Side-chain substitutions in a minibinder designed against elongation factor P

A tyrosine at the start of a strand, just past a short loop, is the landmark of this site on elongation factor P from an unclassified Candidatus Omnitrophota bacterium. The binder is a 65-residue protein with three helices. All structures and outcomes here are computed, so the effects on binding may be believable but have not been measured.

Target sequence: MIIATDIRVGHVIQLDGKLSKVVTQEIRGTGKFGKTVHCKMRNLEDGNVIEKSFRAEDKVEDVPVRVIKMQYLYREGEQFVFMNMENYEQYTISSKAVGRHEVFLKENETIEVLFGQGKVLSLNFPKLVELTVTSTAPGVKGQQDTTYKEAELENGLKILVPQFIREGEKIRVHTEDLSYYERVTVRSMS

Starting binder sequence: SYDWLERMTPERRRRMIAQLEGKVDENGRRLKQGVREGAPPAEVEKTLSRALAAARIAYAAKRLQ

Predicted complex (target, then binder):
């Protein structure tokens, strides 16, 4: 059990018998009646995002977890198989739980996983990844700041990007929600 | 326990045995080098632990073949 103000991004919380990973956390409010803690969380069974608010003094059930490195071995049916490279034990995580993040998996590559309750609970990708745009429409004049367009990235991921993004450009993507973060600016000479 | 070994196909299990035997050799070489070069005791112990884990799993897997 922890107090809601001690919730941090990456914590796993048990709510209504389900495990959720904290994606964002924001403490709001000042003054006499105390603060509220607003969280966006990802349900670890189905990958859906929920939003939850807590009073600052609320107690929540946290689940002990560790970030450990595992090698992705292969997909078997609706399961992804991983191996702990420190003890060579194997674990699985469902394709439903991984969802669209599957595009980041490469066989035999070591990645970080969130481990708890004797199992792999979630994959732990870097916060940002750099990906090249392989296909997108020309930008629409007059909408450079107001609407996004679809782009396909080098790994097959399709996301919304600003109108000024062109084919061949490298962008940074938030891995948690698969959203555009920024264009990568290439500097001339190292 | 290695209950997941029984759920593997014989072919995948055979490939894993070969891989783990390679890891025993690799960690064995690292262990010898670490001792020779005076590596930190914790690092040496970690390398030894990995070699033992690889050997134990390979041994358990061979009994299922």
């Amino acid at each position: 059990m922890i107090i809601a103000t001690d919730i941090r991004v990456g914590h796993v919380i048990q709510l209504d018998g389900k495990l959720s990973k904290v994606v964002t956390q924001e403490i709001r409010g000042t003054g006499k009646f105390g603060k509220t803690v607003h969280c966006k969380m990802r349900n670890l069974e189905d990958g859906n995002v929920i939003e939850k608010s807590f009073r600052a003094e609320d107690k929540v059930e946290d689940v002990p977890v560790r970030v450990i490195k595992m090698q992705y071995l292969y997909r078997e049916g609706e399961q992804f198989v991983f191996m702990n490279m420190e003890n060579y034990e194997q674990y699985t995580i469902s394709s439903k739980a991984v969802g669209r993040h599957e595009v980041f998996l490469k066989e035999n590559e070591t990645i970080e996983v969130l481990f708890g309750q004797g199992k792999v609970l979630s994959l732990n990708f870097p916060k940002l990844v750099e990906l090249t745009v392989t296909s997108t429409a020309p930008g629409v004049k007059g909408q450079q700041d107001t609407t996004y367009k679809e782009a396909e990235l080098e790994n097959g991921l399709k996301i919304l990007v600003p109108q000024f993004i062109r084919e061949g450009e490298k962008i940074r993507v938030h891995t948690e929600d698969l959203s555009y973060y920024e264009r990568v600016t290439v500097r001339s000479m190292s | 326990s290695y209950d997941w070994l029984e759920r593997m196909t014989p072919e995948r299990r055979r490939r894993m045995i070969a891989q783990l035997e390679g890891k025993v050799d690799e960690n064995g070489r690292r262990l010898k080098q670490g001792v020779r070069e005076g590596a930190p005791p914790a690092e040496v112990e970690k390398t030894l632990s990995r070699a033992l884990a690889a050997a134990r799993i390979a041994y358990a897997a061979k009994r299922l073949q």

The landmark is target Tyr88, preceded by the loop Met85, Glu86 and Asn87. In the starting model, binder Leu20 and Lys23 on helix 2 and Ala54 and Ile57 on helix 3 pack around it, and binder Asn27 hydrogen-bonds to it. Binder Arg50 forms a salt bridge with target Glu86, and Ala53 rests on target Asn87. Nearer the binder's N terminus, Tyr2 meets target Glu89, Trp4 covers target Glu89 and Gln90, and Arg12 lies against target Tyr74. Each round makes substitutions in the baseline, the best design so far, and is compared with it. Substituted residues always belong to the binder.

Round 1 makes Lys23Tyr, and predicted affinity falls. The lysine lies against target Tyr88, whereas the variant cannot be placed on the target with confidence. A tyrosine could in principle pack there too, so the contacts leave the loss unexplained.

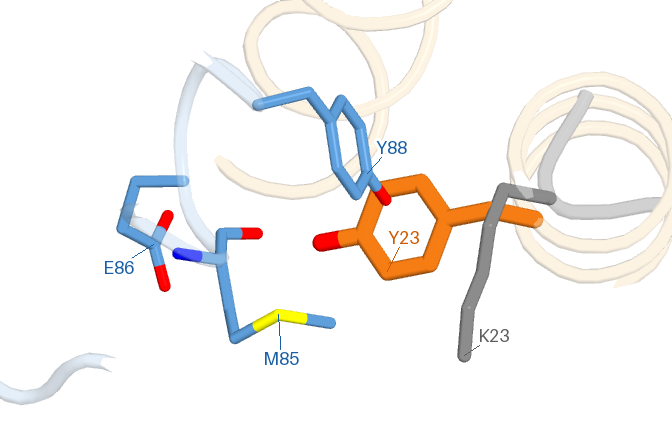
Lys23Tyr overlaid on the earlier pose, with the old side chain in gray, the new one in orange, and target Met85, Glu86 and Tyr88 in blue. Dashes in these pictures mark polar contacts in a single prediction; the text counts only contacts that most of the models share.

In round 2, Gly28Leu is inferior by the score. This helix 2 glycine has no steady contact with the target, yet the leucine variant lacks a reliable pose. No lost interaction can be singled out.

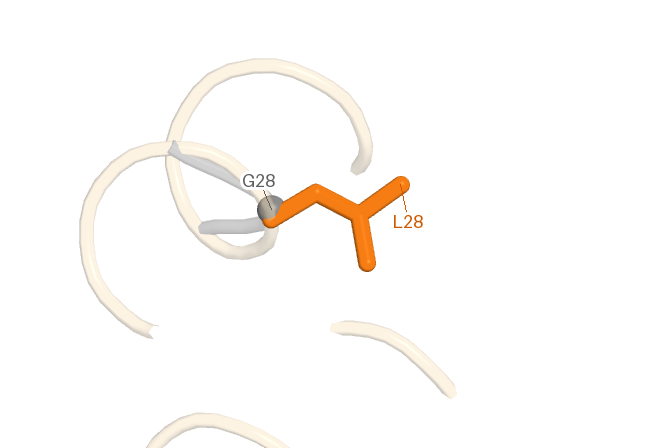
Gly28Leu overlaid on the earlier pose, with no target residue near enough to draw.

With Trp4Phe in round 3, computed binding goes down. The indole on helix 1 spans target Glu89 and Gln90. Phenylalanine offers a smaller ring, which may matter in this background, but its placement is too uncertain to tell.

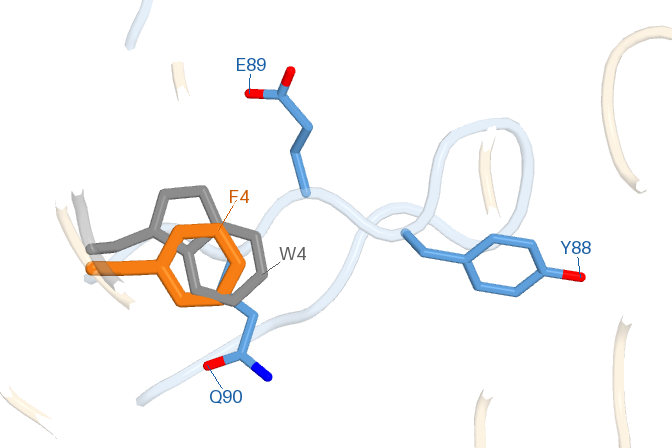
Trp4Phe overlaid on the earlier pose, beside target Tyr88, Glu89 and Gln90.

Round 4 tries Leu20Val, and predicted affinity falls. The leucine packs against target Tyr88, and the variant has no dependable binding arrangement. Valine is shorter and branches close to the backbone, so it may both miss the ring and suit helix 2 less well.

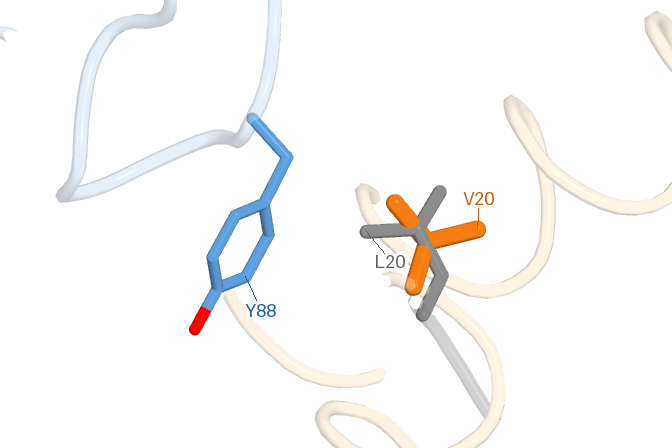
Leu20Val beside target Tyr88.

Leu20Met/Ala54Phe, in round 5, is inferior by the score. Both original residues touch target Tyr88, from different helices, and the new pair yields no trustworthy pose. A phenyl ring may crowd the space that alanine leaves, or the flexible methionine may fit less snugly than leucine. The two effects cannot be separated.

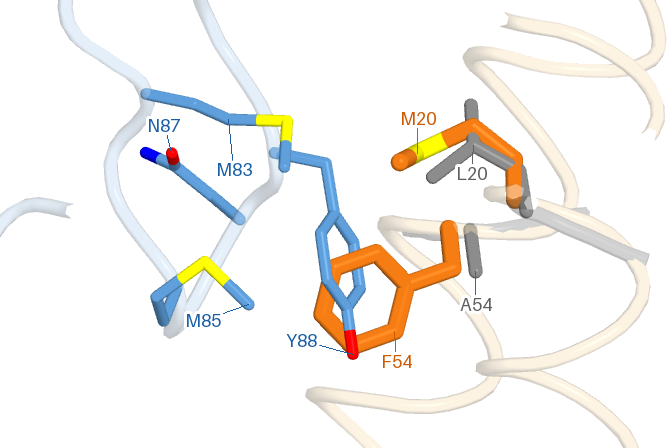
Leu20Met/Ala54Phe overlaid on the earlier pose, with target Met83, Met85, Asn87 and Tyr88.

Round 6 combines Tyr2Phe/Arg12Ile/Arg50Ile, and computed binding goes down. The original side chains contact target Glu89, Tyr74 and Glu86, respectively, and the variant finds no clear position. Isoleucine cannot form the salt bridge from Arg50 to Glu86, a plausible cost, although any of the three changes could contribute.

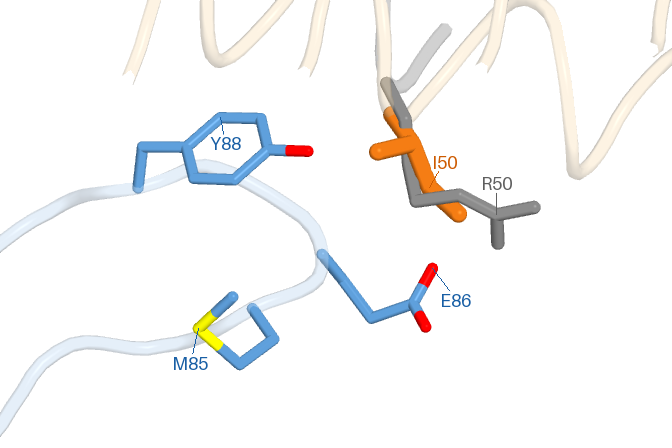
Arg50Ile overlaid on the earlier pose, near target Met85, Glu86 and Tyr88.

Round 7 introduces Asp3Ser/Met16Tyr/Lys23Tyr, and predicted affinity rises. On helix 2, Met16 only grazes target Gln90, whereas Tyr16 packs against it and hydrogen-bonds to the backbone of target Tyr88. Tyr23 keeps the lysine's contact with Tyr88 and adds target Met83 and Met85, whose flexible, nonpolar side chains are good partners for an aromatic ring. Position 3 has no steady contact in either form. Elsewhere, binder Arg12 leaves target Tyr74 for a salt bridge with target Glu76, binder Arg15 takes up Tyr74, and Trp4 loses Gln90.

Since Lys23Tyr alone is unfavorable in round 1, its effect seems to depend on its companions. Tyr16 may help settle helix 2 where both rings can engage, but no single substitution can claim the gain. All three enter the baseline.

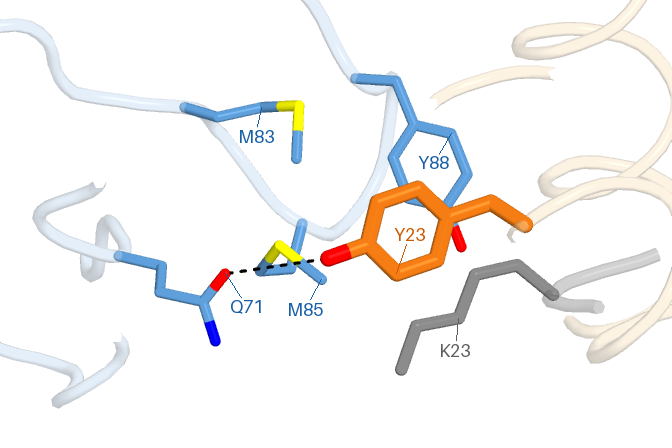
Lys23Tyr with target Gln71, Met83, Met85 and Tyr88.

In round 8, Leu64Ala is superior by the score and joins the baseline. Neither side chain at this position, near the end of helix 3, makes steady contact with the target. At a distance, binder Trp4 regains target Gln90 and Arg12 regains target Tyr74, which Arg15 gives up. Any benefit is presumably indirect, and the contacts do not reveal how it arises.

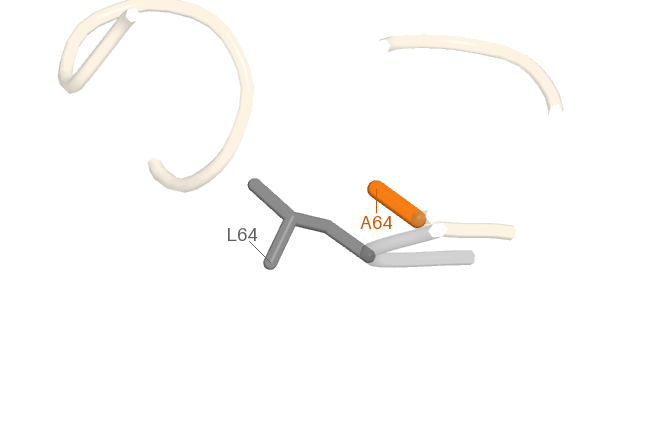
Leu64Ala, with no target residue near enough to draw.

Round 9 makes Trp4Phe/Lys46Ala, and computed binding is essentially unchanged. Phe4 covers target Glu89 and Gln90 just as the tryptophan does, while position 46 on helix 3 has no steady partner before or after. In contrast to round 3, the smaller ring appears adequate, perhaps because the interface now has more support elsewhere. The baseline keeps Trp4 and Lys46.

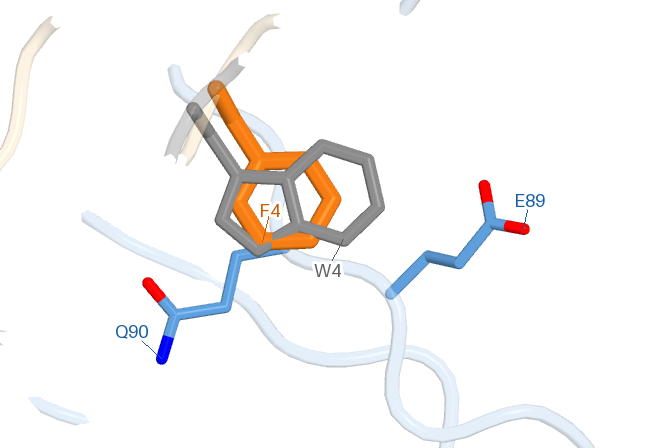
Trp4Phe against target Glu89 and Gln90.

Predicted affinity falls with Tyr2Met in round 10. In the baseline, this tyrosine in the N-terminal loop only brushes target Glu89, and methionine holds no steady contact at all. The ring may help cover the edge of the site, though so faint a contact is an incomplete explanation.

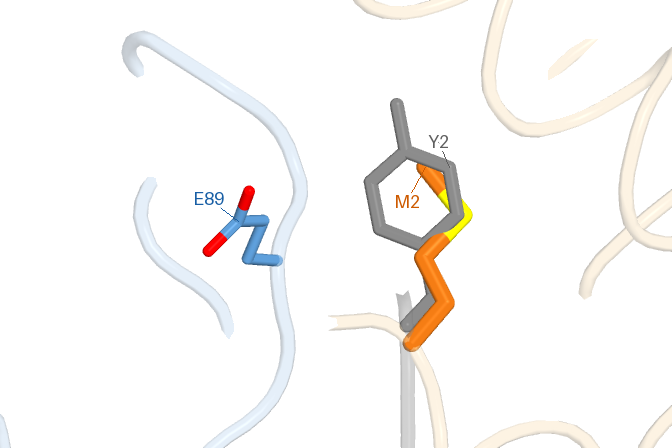
Tyr2Met near target Glu89.

Round 11 pairs Arg12Val/Arg50Lys, and computed binding goes down sharply. Arg12 packs on target Tyr74 and forms a salt bridge with Glu76, while Arg50 packs on target Glu86 and Tyr88 and forms a salt bridge with Glu86. The variant has no reliable pose. Valine gives up both reach and charge, and lysine keeps the charge but lacks arginine's flat, multiply hydrogen-bonding tip. Either loss could matter.

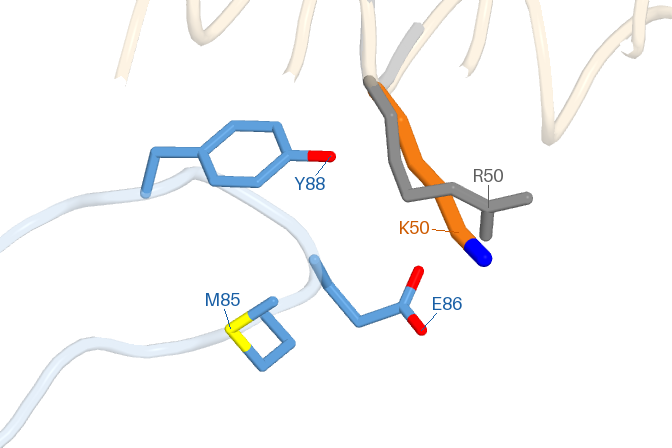
Arg50Lys overlaid on the earlier pose, near target Met85, Glu86 and Tyr88.

Gln19Leu/Gly28Leu, in round 12, is far superior by the score. Gln19 makes only a glancing contact with target Leu73, whereas Leu19 packs on target Met83, bringing a nonpolar side chain to a nonpolar partner. Binder Tyr23 also gains a hydrogen bond to target Gln71, and Tyr2 settles against target Glu89. Leu28 has no steady target contact. It might stiffen helix 2, since leucine favors helices more than glycine does, but the same change alone is unfavorable in round 2. Leu19 is thus the more visible candidate, without being tested separately. Both pass into the baseline.

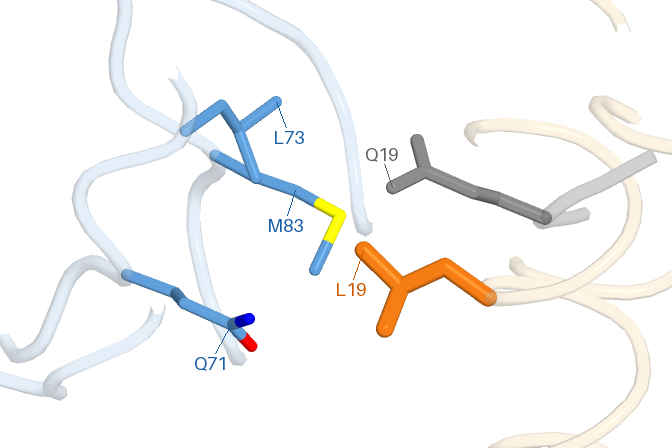
Gln19Leu with target Gln71, Leu73 and Met83.

Round 13 applies Arg12Met/Tyr16Lys/Asn27Leu, and predicted affinity falls steeply. In the baseline, Arg12 engages target Tyr74 and Glu76, Tyr16 packs on target Met83 and Gln90 and bonds to the Tyr88 backbone, and Asn27 also hydrogen-bonds to Tyr88. The replacements remove a charge, a ring and an amide along helix 2, and the complex can no longer be modelled with confidence. The share of each is unknown.

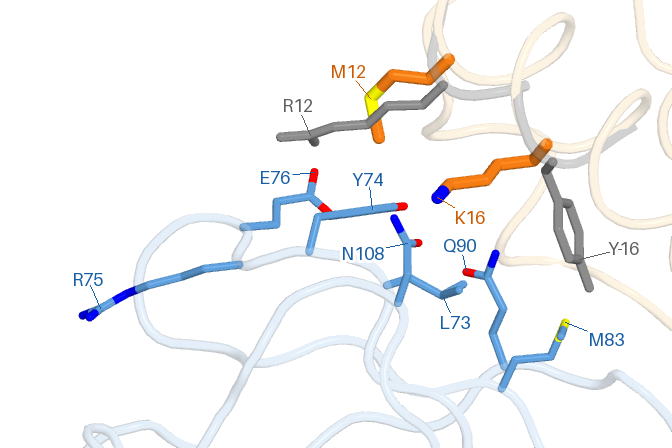
Arg12Met/Tyr16Lys overlaid on the earlier pose, with target residues including Tyr74, Glu76, Met83 and Gln90.

With Arg36Lys/Ala51Leu in round 14, computed binding stays about level. Neither position 36 on helix 2 nor position 51 on helix 3 touches the target steadily, before or after, which fits the lack of effect. The baseline stands.

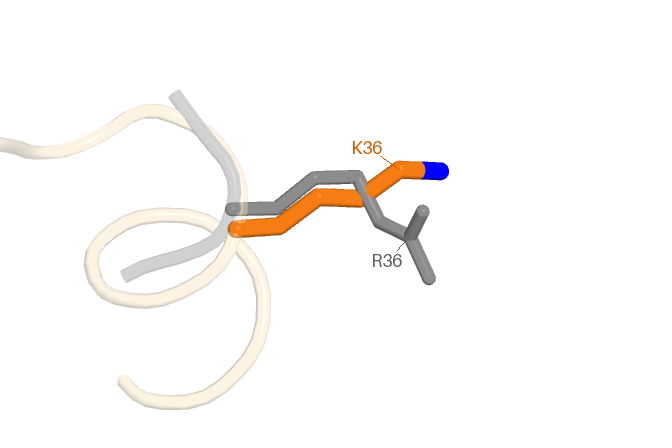
Arg36Lys, with no target residue near enough to draw.

In round 15, Leu20Trp is far inferior by the score. The leucine's packing on target Tyr88 gives way to an uncertain pose, probably because the indole is too bulky for the space. Together with the valine result, this suggests a close requirement for size and shape at position 20.

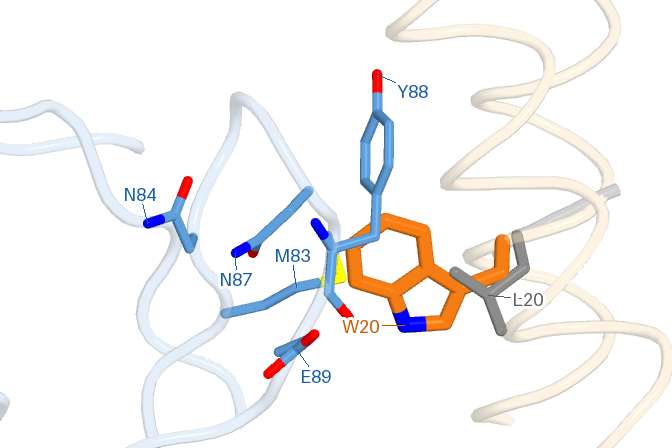
Leu20Trp overlaid on the earlier pose, with target Met83, Asn84, Asn87, Tyr88 and Glu89.

Round 16 makes Tyr23Asp, and computed binding goes down by a wide margin. The tyrosine packs on target Met83, Met85 and Tyr88 and hydrogen-bonds to Gln71, while the aspartate variant has no credible placement. A short, charged side chain probably cannot cover this largely nonpolar patch and would be costly to bury there.

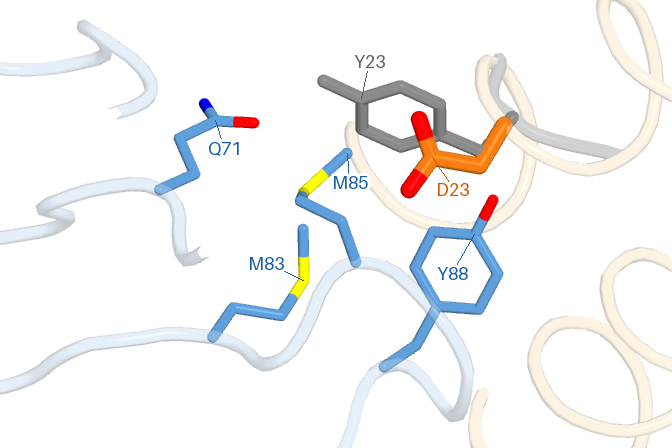
Tyr23Asp overlaid on the earlier pose, with target Gln71, Met83, Met85 and Tyr88.

Predicted affinity falls heavily with Tyr16Gln in round 17. The packing on target Met83 and Gln90 and the bond to the Tyr88 backbone disappear, and the glutamine instead hydrogen-bonds to target Gln71 and Asn108. The binder appears to shift. Its Trp4 bonds to target Gln90, Arg7 replaces Arg12 in the salt bridge with Glu76, and Met8 packs on Tyr74, while Tyr2 and Trp4 both leave Glu89. The new polar contacts do not compensate, suggesting that Tyr16 holds the binder in place by combining a broad ring with a well-positioned hydroxyl.

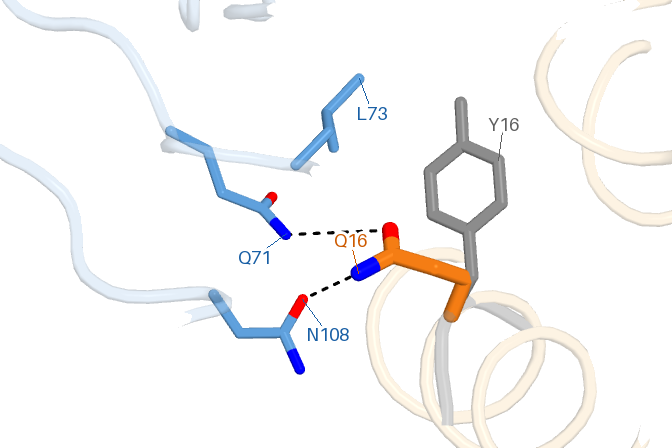
Tyr16Gln with target Gln71, Leu73 and Asn108, the earlier binder overlaid on the new pose.

Round 18 brings Met8Val/Tyr23Phe/Arg50Glu, which is far inferior by the score. Met8, in a loop, only skims target Tyr74 and Gln90. Phe23 retains a ring but has no hydroxyl for target Gln71, and Glu50 puts a negative charge where arginine pairs with target Glu86. Repulsion is a likely contributor, but with three changes and no dependable pose, the cause remains open.

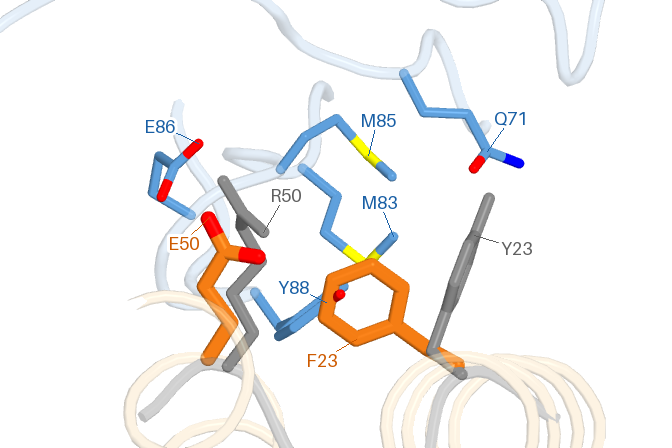
Tyr23Phe/Arg50Glu overlaid on the earlier pose, with target Gln71, Met83, Met85, Glu86 and Tyr88.

The best design overall is the baseline from round 12, carrying Asp3Ser/Met16Tyr/Gln19Leu/Lys23Tyr/Gly28Leu/Leu64Ala. Its predicted affinity is far above that of the start, and its interface is modelled with confidence.

Final binder sequence: SYSWLERMTPERRRRYIALLEGYVDENLRRLKQGVREGAPPAEVEKTLSRALAAARIAYAAKRAQ

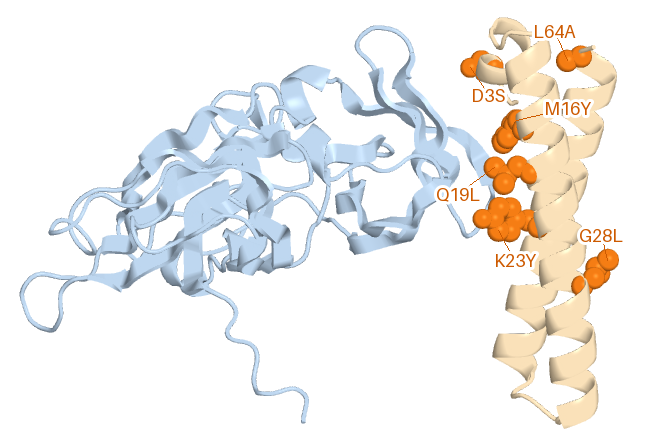
The final complex, with the target in pale blue, the binder in pale orange, and the side chains that differ from the start as orange spheres.

The predictions favor a binder that encloses target Tyr88 and extends its packing over target Met83 and Met85. Helix 2 does most of this, with tyrosines at 16 and 23 that both pack and hydrogen-bond, a closely fitting leucine at 20, and a leucine at 19 against Met83. Asn27 supplies a hydrogen bond to Tyr88, while Ala53, Ala54 and Ile57 on helix 3 close in around target Asn87 to Glu89. Arginines at 12 and 50 pair with target Glu76 and Glu86, and every variant replacing them is predicted to bind less well, though always with other changes present. Aromatic rings at 2 and 4 suit the edge at target Glu89 and Gln90.

The predictions disfavor valine or tryptophan at 20, glutamine at 16, aspartate at 23 and methionine at 2. On the weaker evidence of combined substitutions, they also argue against bulk at 54 and an acidic residue facing target Glu86. Because the effects at positions 4, 23 and 28 vary with the accompanying changes, the favored residues are best kept together as a set.